Designing a nanobody against a YafQ family toxin

The target is a YafQ family toxin from a Pseudomonas type II toxin-antitoxin system.

Target sequence: MAKKPPKQAQNESPDPKRAALPRRVDYTAEFGKSWERHNRAGRSDMKAMREVMTMIWMGQPLPPSYRDHELRGEWEGTRECHVGGDFLLIYQATEREVVFVDLGTHSELFR

Starting nanobody: QVQLQESGGGLVQAGGSLRLSCAASGTDGDILYMGWYRQAPGKERELVASITLLGNTYYADSVKGRFTISRDNAKNTVYLQMNSLKPEDTAVYYCAVVIRLSDGIFSGYGYWGQGTQVTVSS

Modelled complex:
């Protein structure tokens, strides 16, 4: 049943020759797999997901409707927000780094 | 190569208004995020206002009701209308954008403008 939080993956995106961002950004292997699965299923949901990820990365607080909150227990140290309906984003954020941990429905993430 | 050009800063008396502009050039990608940040002497850079591709906006509590952010996607330009200015608004204002350059999983790249000085005298 229970999905364990994935281990942090090596950063695949940054180009150090580009302009600096407020924080470094990375994502886990599990996030990548879930992204590809959901991307094939529906493009409009992935547009909203990219929007939320951008707000988090650039330090824009999420609107209250996203119900951003800390997770406990096995997911200690992560946050969850609701991108829409039963579509969730799990991430970690510190002053210097954001790591996108996983995405999906409640049943996919918390069975 | 992506370039950001800020304009519209200057010296204004308290209670006055300024309109900042930031035009992004040198890109074919979608601009996912456009924001204004400011840095006063001796302080860290802080987010003032931002607007996303889908129209989500944010304003810092210190500027709500006084500042309005908007974007013109045809011109890749973001604006900050600053009304009822206070001496505490004095800072260098920086435009920042996030541009999607590829269809990859996470493909946004962030860029900063050179900054424009806003000085509000009492």
């Amino acid at each position: 049943m229970a999905k364990k939080p994935p281990k942090q993956a090596q950063n695949e995106s940054p180009d150090p020759k580009r302009a600096a961002l407020p924080r470094r950004v990375d994502y886990t292997a599990e996030f990548g797999k879930s992204w590809e699965r959901h991307n094939r299923a529906g493009r409009s949901d992935m547009k909203a997901m990219r929007e939320v990820m951008t707000m988090i990365w650039m330090g824009q607080p999420l609107p209250p409707s996203y119900r951003d909150h800390e997770l406990r227990g096995e997911w200690e140290g992560t946050r969850e927000c609701h991108v829409g309906g039963d579509f969730l984003l799990i991430y970690q954020a510190t002053e210097r780094e954001v790591v996108f941990v996983d995405l999906g429905t409640h049943s996919e993430l918390f069975r | 190569q992506v370039q950001l050009q800020e304009s519209g800063g200057g010296l204004v008396q308290a209670g006055g208004s300024l309109r900042l502009s930031c035009a992004a050039s040198g890109t074919d990608g979608d601009i996912l995020y456009m924001g204004w940040y400011r840095q006063a002497p001796g302080k860290e850079r802080e987010l003032v206002a931002s607007i996303t591709l889908l129209g989500n906006t944010y304003y810092a509590d210190s500027v709500k009701g006084r500042f309005t952010i908007s974007r013109d996607n045809a011109k890749n330009t973001v604006y900050l209308q600053m009304n009822s200015l206070k001496p505490e608004d004095t800072a260098v204002y920086y435009c920042a954008v996030v541009i999607r350059l590829s269809d990859g999983i996470f493909s946004g790249y962030g860029y900063w403008g050179q900054g424009t000085q806003v000085t509000v005298s009492s």

The site runs along a target helix bearing K47, R50, E51, T54, M55, W57 and M58, flanked by the Q60 loop and a patch including V25, Y27 and W35. Numbering is sequential along each chain, with no antibody scheme. All structures and binding effects come from evaluating computer-built interfaces, not from measurement. Every swap is in the nanobody, and each variant is compared with its parent, the best design so far.

1. Q: If Y33I were made in CDR1, would binding suffer?

A: Yes, it is predicted to. The tyrosine rests against the target's T54, M58 and Q60, while isoleucine reaches only the first two. The pose shifts, and the nanobody's F106 loses the target's Y27. The shorter side chain may span this surface less well.

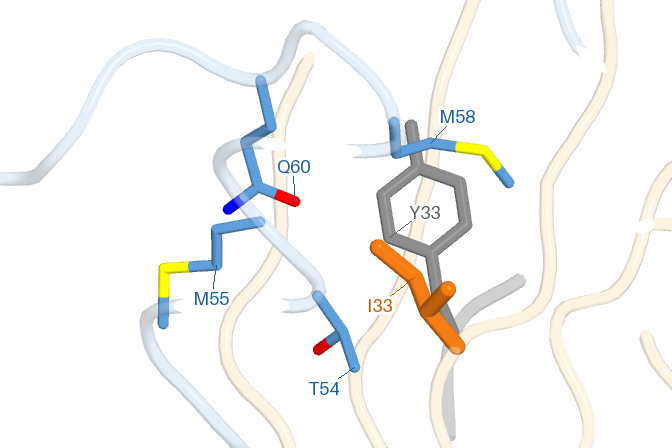
Y33I beside the target's T54, M55, M58 and Q60, with the old side chain gray, the new one orange and target residues blue. Each close-up shows one of several predicted models, with close polar atoms joined by dashes; the text follows the consensus of the predictions, so the two can differ.

2. Q: Would Y58N, in CDR2, make a stronger or a weaker candidate?

A: Stronger, the prediction suggests. Asparagine touches the target's Q60 and P61 just as tyrosine does, but the nanobody resettles. Its N56 gains a backbone hydrogen bond to Q60 and its W112 one to the target's K17, while its Y37 loses a bond to the target's M58. The smaller residue perhaps permits a better overall fit. This variant becomes the parent.

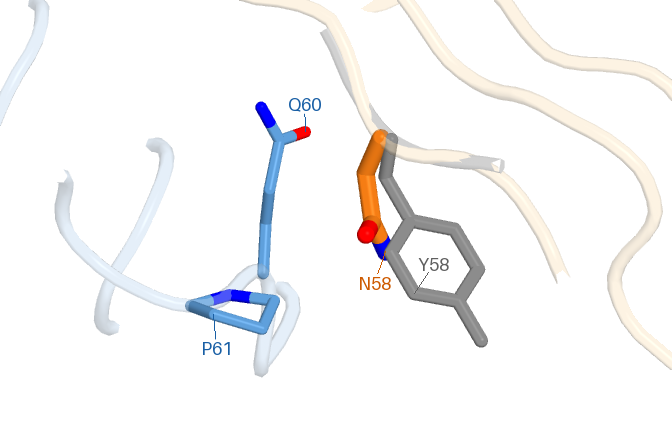
Y58N by the target's Q60 and P61, with the old binder laid onto the new pose.

3. Q: Is Y33I an upgrade on this new parent?

A: No, a predicted downgrade. Isoleucine adds the target's T54 to the M58 contact that tyrosine makes. However, the nanobody's L32 leaves the target's R50, and N56 loses its backbone bond to Q60. Two parents now suggest that the tyrosine helps seat the surrounding loops.

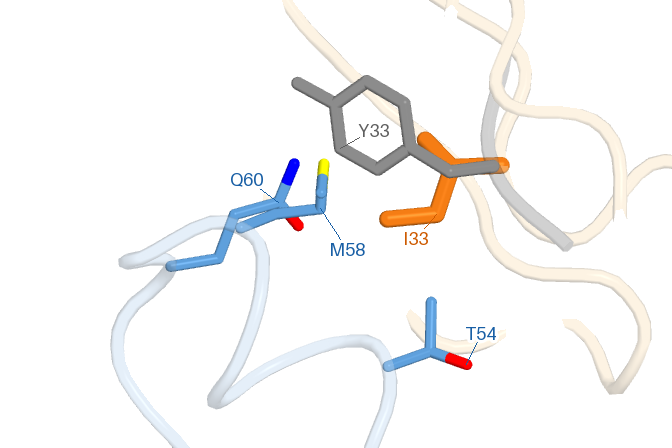
Y33I with the target's T54, M58 and Q60.

4. Q: If T57I were made in CDR2, would binding suffer?

A: Yes, according to the prediction. Threonine and isoleucine both merely graze the target's Q60, so the contacts do not explain the drop.

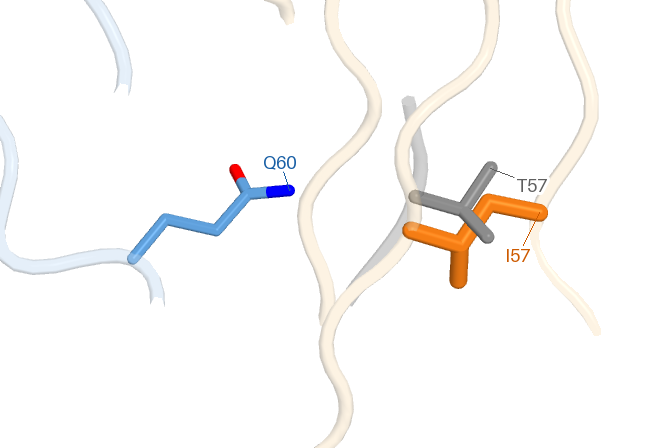
T57I near the target's Q60.

5. Q: Would T52I in CDR2, together with R100H in CDR3, give a stronger or a weaker candidate?

A: Weaker, as modelled. Isoleucine lies against the target's E51, T54, M55 and Q60, but has no hydroxyl to keep threonine's hydrogen bond to E51. Histidine eases the meeting of like charges with the target's R50, yet gives up most of arginine's packing there. Either swap could be responsible.

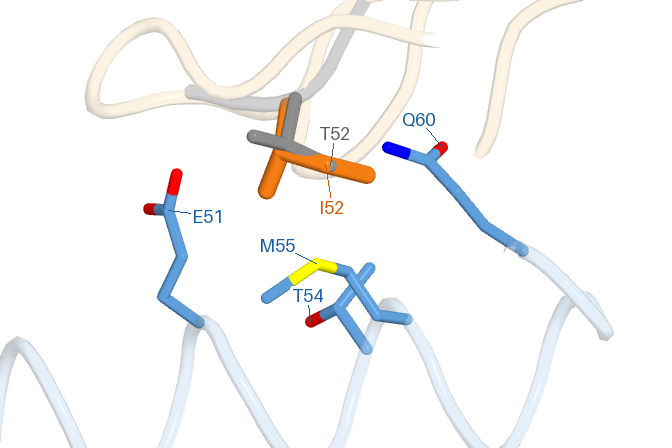
T52I among the target's E51, T54, M55 and Q60.

6. Q: Is S50H, in CDR2, an upgrade?

A: No, a large predicted downgrade. Serine hydrogen-bonds to the target's Q60, whereas histidine only brushes Q60 and M58. The nanobody's W112 also loses its bond to the target's K17. The ring is probably too bulky to stand in for a small hydroxyl.

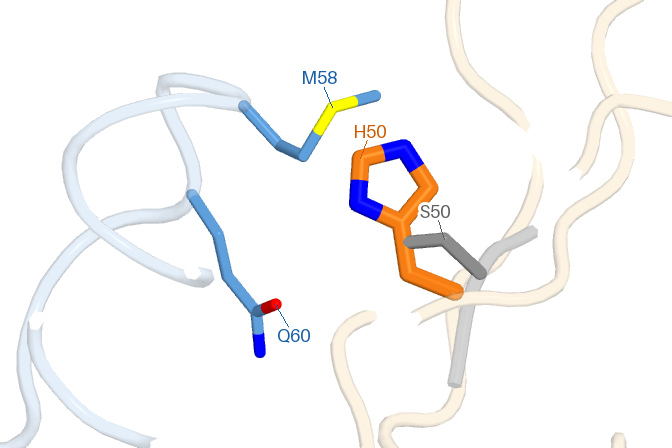
S50H beside the target's M58 and Q60.

7. Q: If N56H were made in CDR2, would binding suffer?

A: No, it is expected to hold about steady. Histidine reproduces asparagine's hydrogen bond to the target's E51, its packing against M55 and its backbone bond to Q60. Both side chains can donate a hydrogen bond at a similar reach. The parent keeps N56.

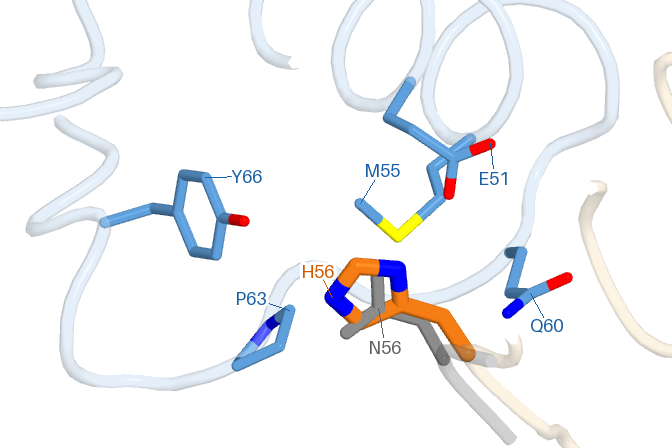
N56H with the target's E51, M55, Q60, P63 and Y66.

8. Q: Would S50A with L54I, both in CDR2, be a stronger or a weaker candidate?

A: Much weaker, by prediction. In the parent, S50 bonds to the target's Q60, while L54 lies against K47 and E51 and bonds to E51 through its backbone. The variant cannot be placed reliably on the target, so its contacts are unknown. Alanine lacks the hydroxyl and isoleucine branches nearer the backbone, but the two effects cannot be separated.

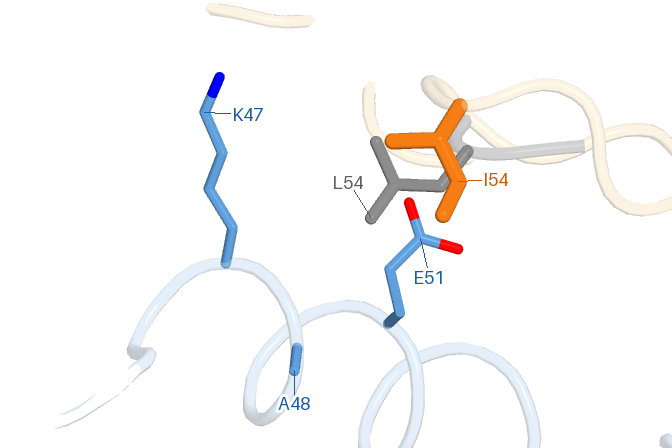
L54I with the target's K47, A48 and E51.

9. Q: Is N56K an upgrade?

A: No, a steep downgrade in predicted binding. Lysine might seem a natural partner for the target's acidic E51, but it bonds to Y66 instead. The pose shifts, and asparagine's links to E51, M55 and Q60 all vanish. Since histidine is tolerated, this spot seems to need a compact donor, and lysine may overreach.

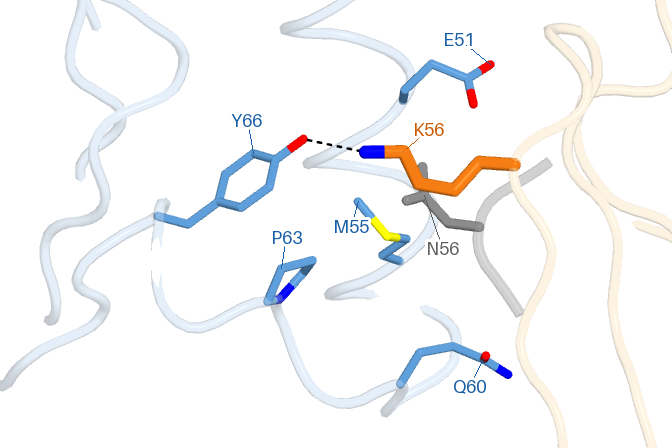
N56K with the target's E51, M55, Q60, P63 and Y66.

10. Q: If L54R were made, would binding suffer?

A: Yes, the modelled binding weakens. Arginine forms a salt bridge with the target's D45, touches A48 and keeps the E51 contacts, but loses leucine's packing against K47. A salt bridge may not repay the cost of restraining a flexible, charged side chain near that lysine.

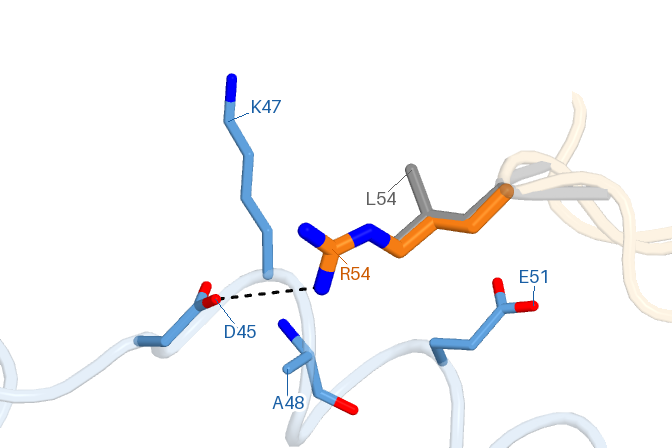
L54R among the target's D45, K47, A48 and E51.

11. Q: Would R100W be a stronger or a weaker candidate?

A: Weaker, the computation suggests. Tryptophan removes the positive charge beside the target's R50 and spreads over W35, R50 and M53, while the nanobody's F106 loses its contact with R50. The swap looks attractive chemically, and the contacts offer no clear reason for the result.

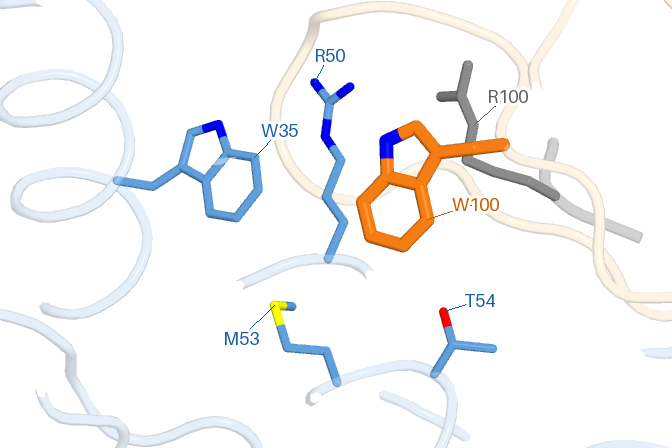
R100W with the target's W35, R50, M53 and T54.

12. Q: Is G108R with Y109K, both in CDR3, an upgrade?

A: Yes, a predicted upgrade. Glycine scarcely reaches the target's L21 and W57, whereas arginine lies against V25 and W57. Lysine gives up tyrosine's contact with the target's R18 and finds no lasting partner. The pose shifts, and the nanobody's F106 regains the target's Y27. Arginine's long chain covering nonpolar surface is a plausible cause, though neither swap is tested alone. Both pass into the new parent.

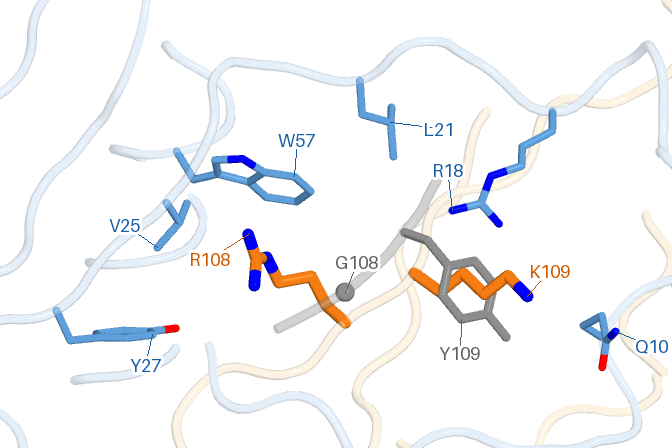
G108R and Y109K with the target's Q10, R18, L21, V25, Y27 and W57.

13. Q: If L53I were made in CDR2, would binding suffer?

A: Yes, that is the prediction. Leucine rests against the target's K47, while isoleucine only skims E51. The pose moves, and the nanobody's F106 loses the target's W57. Moving the branch toward the backbone may spoil the fit.

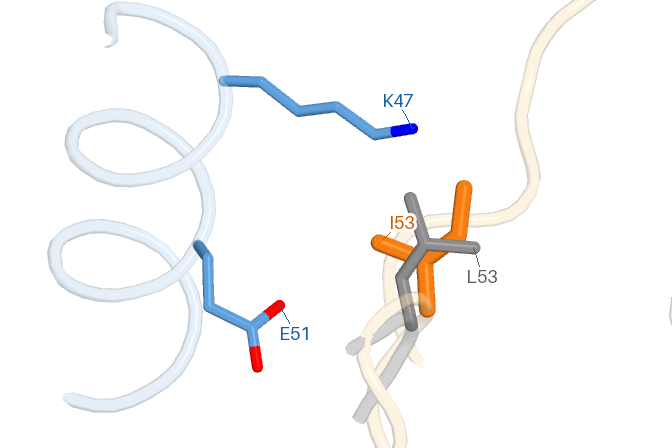
L53I near the target's K47 and E51.

14. Q: Would K109E be a stronger or a weaker candidate?

A: Neither; the two are predicted to be about equivalent. Lysine has no stable partner, while glutamate touches the target's A9 and forms a salt bridge with R18. The nanobody's G110 also gains a backbone bond to the target's A19. These contacts near the target's N-terminus may be too exposed or mobile to matter much. K109 stays.

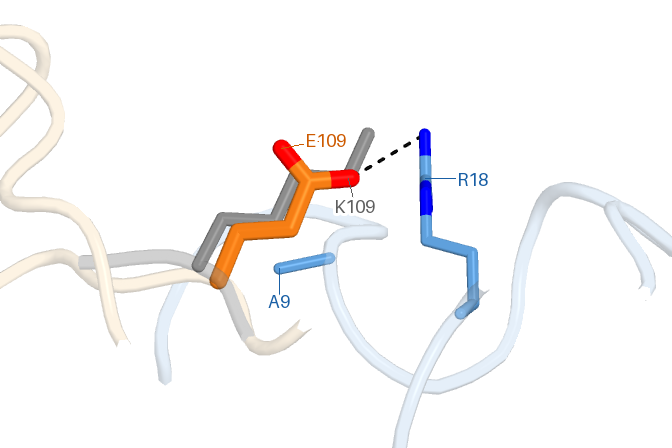
K109E with the target's A9 and R18.

15. Q: Is F106L, in CDR3, an upgrade?

A: Yes, an upgrade in the model. Phenylalanine touches the target's Y27, M53, T54 and W57. Leucine keeps Y27 and W57 and trades the others for V25, D26 and F100. The nanobody's G104 and I105 gain backbone hydrogen bonds to the target's R50, and I105 reaches F31. The smaller hydrophobic side chain seems to let the loop settle more snugly. This variant is now the parent.

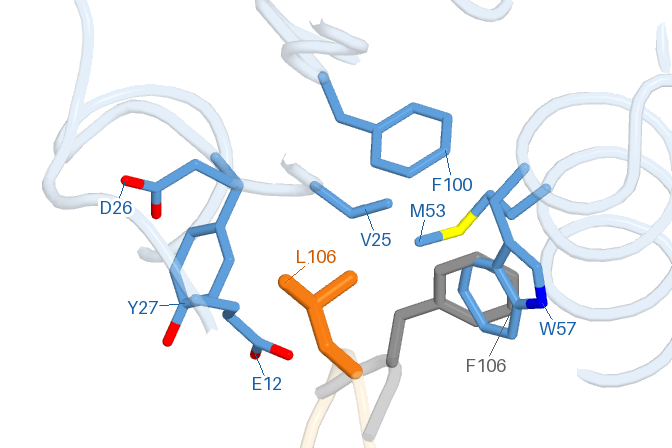
F106L among the target's E12, V25, D26, Y27, M53, W57 and F100.

16. Q: If I105L were made in CDR3, would binding suffer?

A: Yes, it is expected to. Isoleucine contacts the target's Y27, F31 and W35 and bonds to R50 through its backbone. Leucine keeps only Y27 and W35, and the pose shifts. The two are isomers, so shape probably makes the difference.

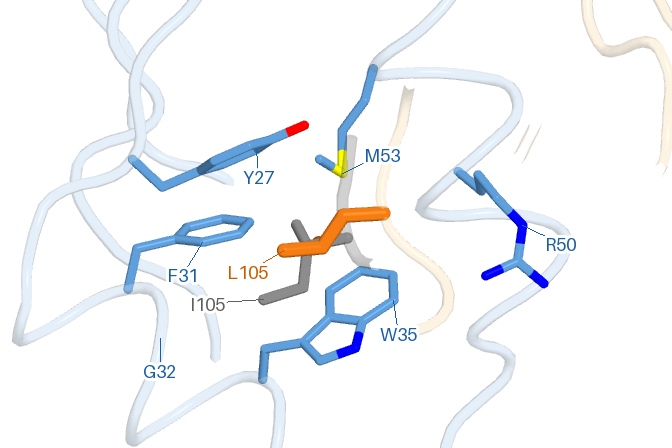
I105L with the target's Y27, F31, G32, W35, R50 and M53.

The best design is variant 15, carrying Y58N, F106L, G108R and Y109K. It is predicted to bind far better than the starting nanobody, and its interface is modelled with confidence.

Final sequence: QVQLQESGGGLVQAGGSLRLSCAASGTDGDILYMGWYRQAPGKERELVASITLLGNTNYADSVKGRFTISRDNAKNTVYLQMNSLKPEDTAVYYCAVVIRLSDGILSRKGYWGQGTQVTVSS

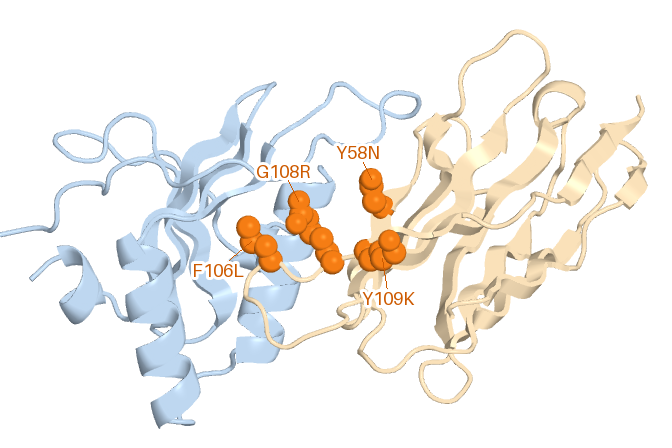
The final complex, with the target pale blue, the binder pale orange and side chains that differ from the start as orange spheres.

What does this target want from a binder? In CDR3, the predictions favor well-shaped aliphatic side chains: isoleucine at 105 against the target's Y27, F31 and W35, and leucine at 106 against V25, Y27, W57 and F100, with the loop backbone bonding to R50. They also favor R108 over the target's V25 and W57, at least when paired with K109. Position 109 accepts either charge, and position 100 fares better with arginine than tryptophan.

In CDR2, they favor compact polar residues facing the target's E51 and Q60: serine at 50, asparagine or histidine at 56, asparagine at 58 and probably threonine at 52. The nanobody's Y33, L53, L54 and T57 are best kept.

The predictions argue against histidine at 50, lysine at 56, the S50A and L54I pair, and treating leucine and isoleucine as interchangeable. They also warn that an added salt bridge or a removed like charge need not improve the fit.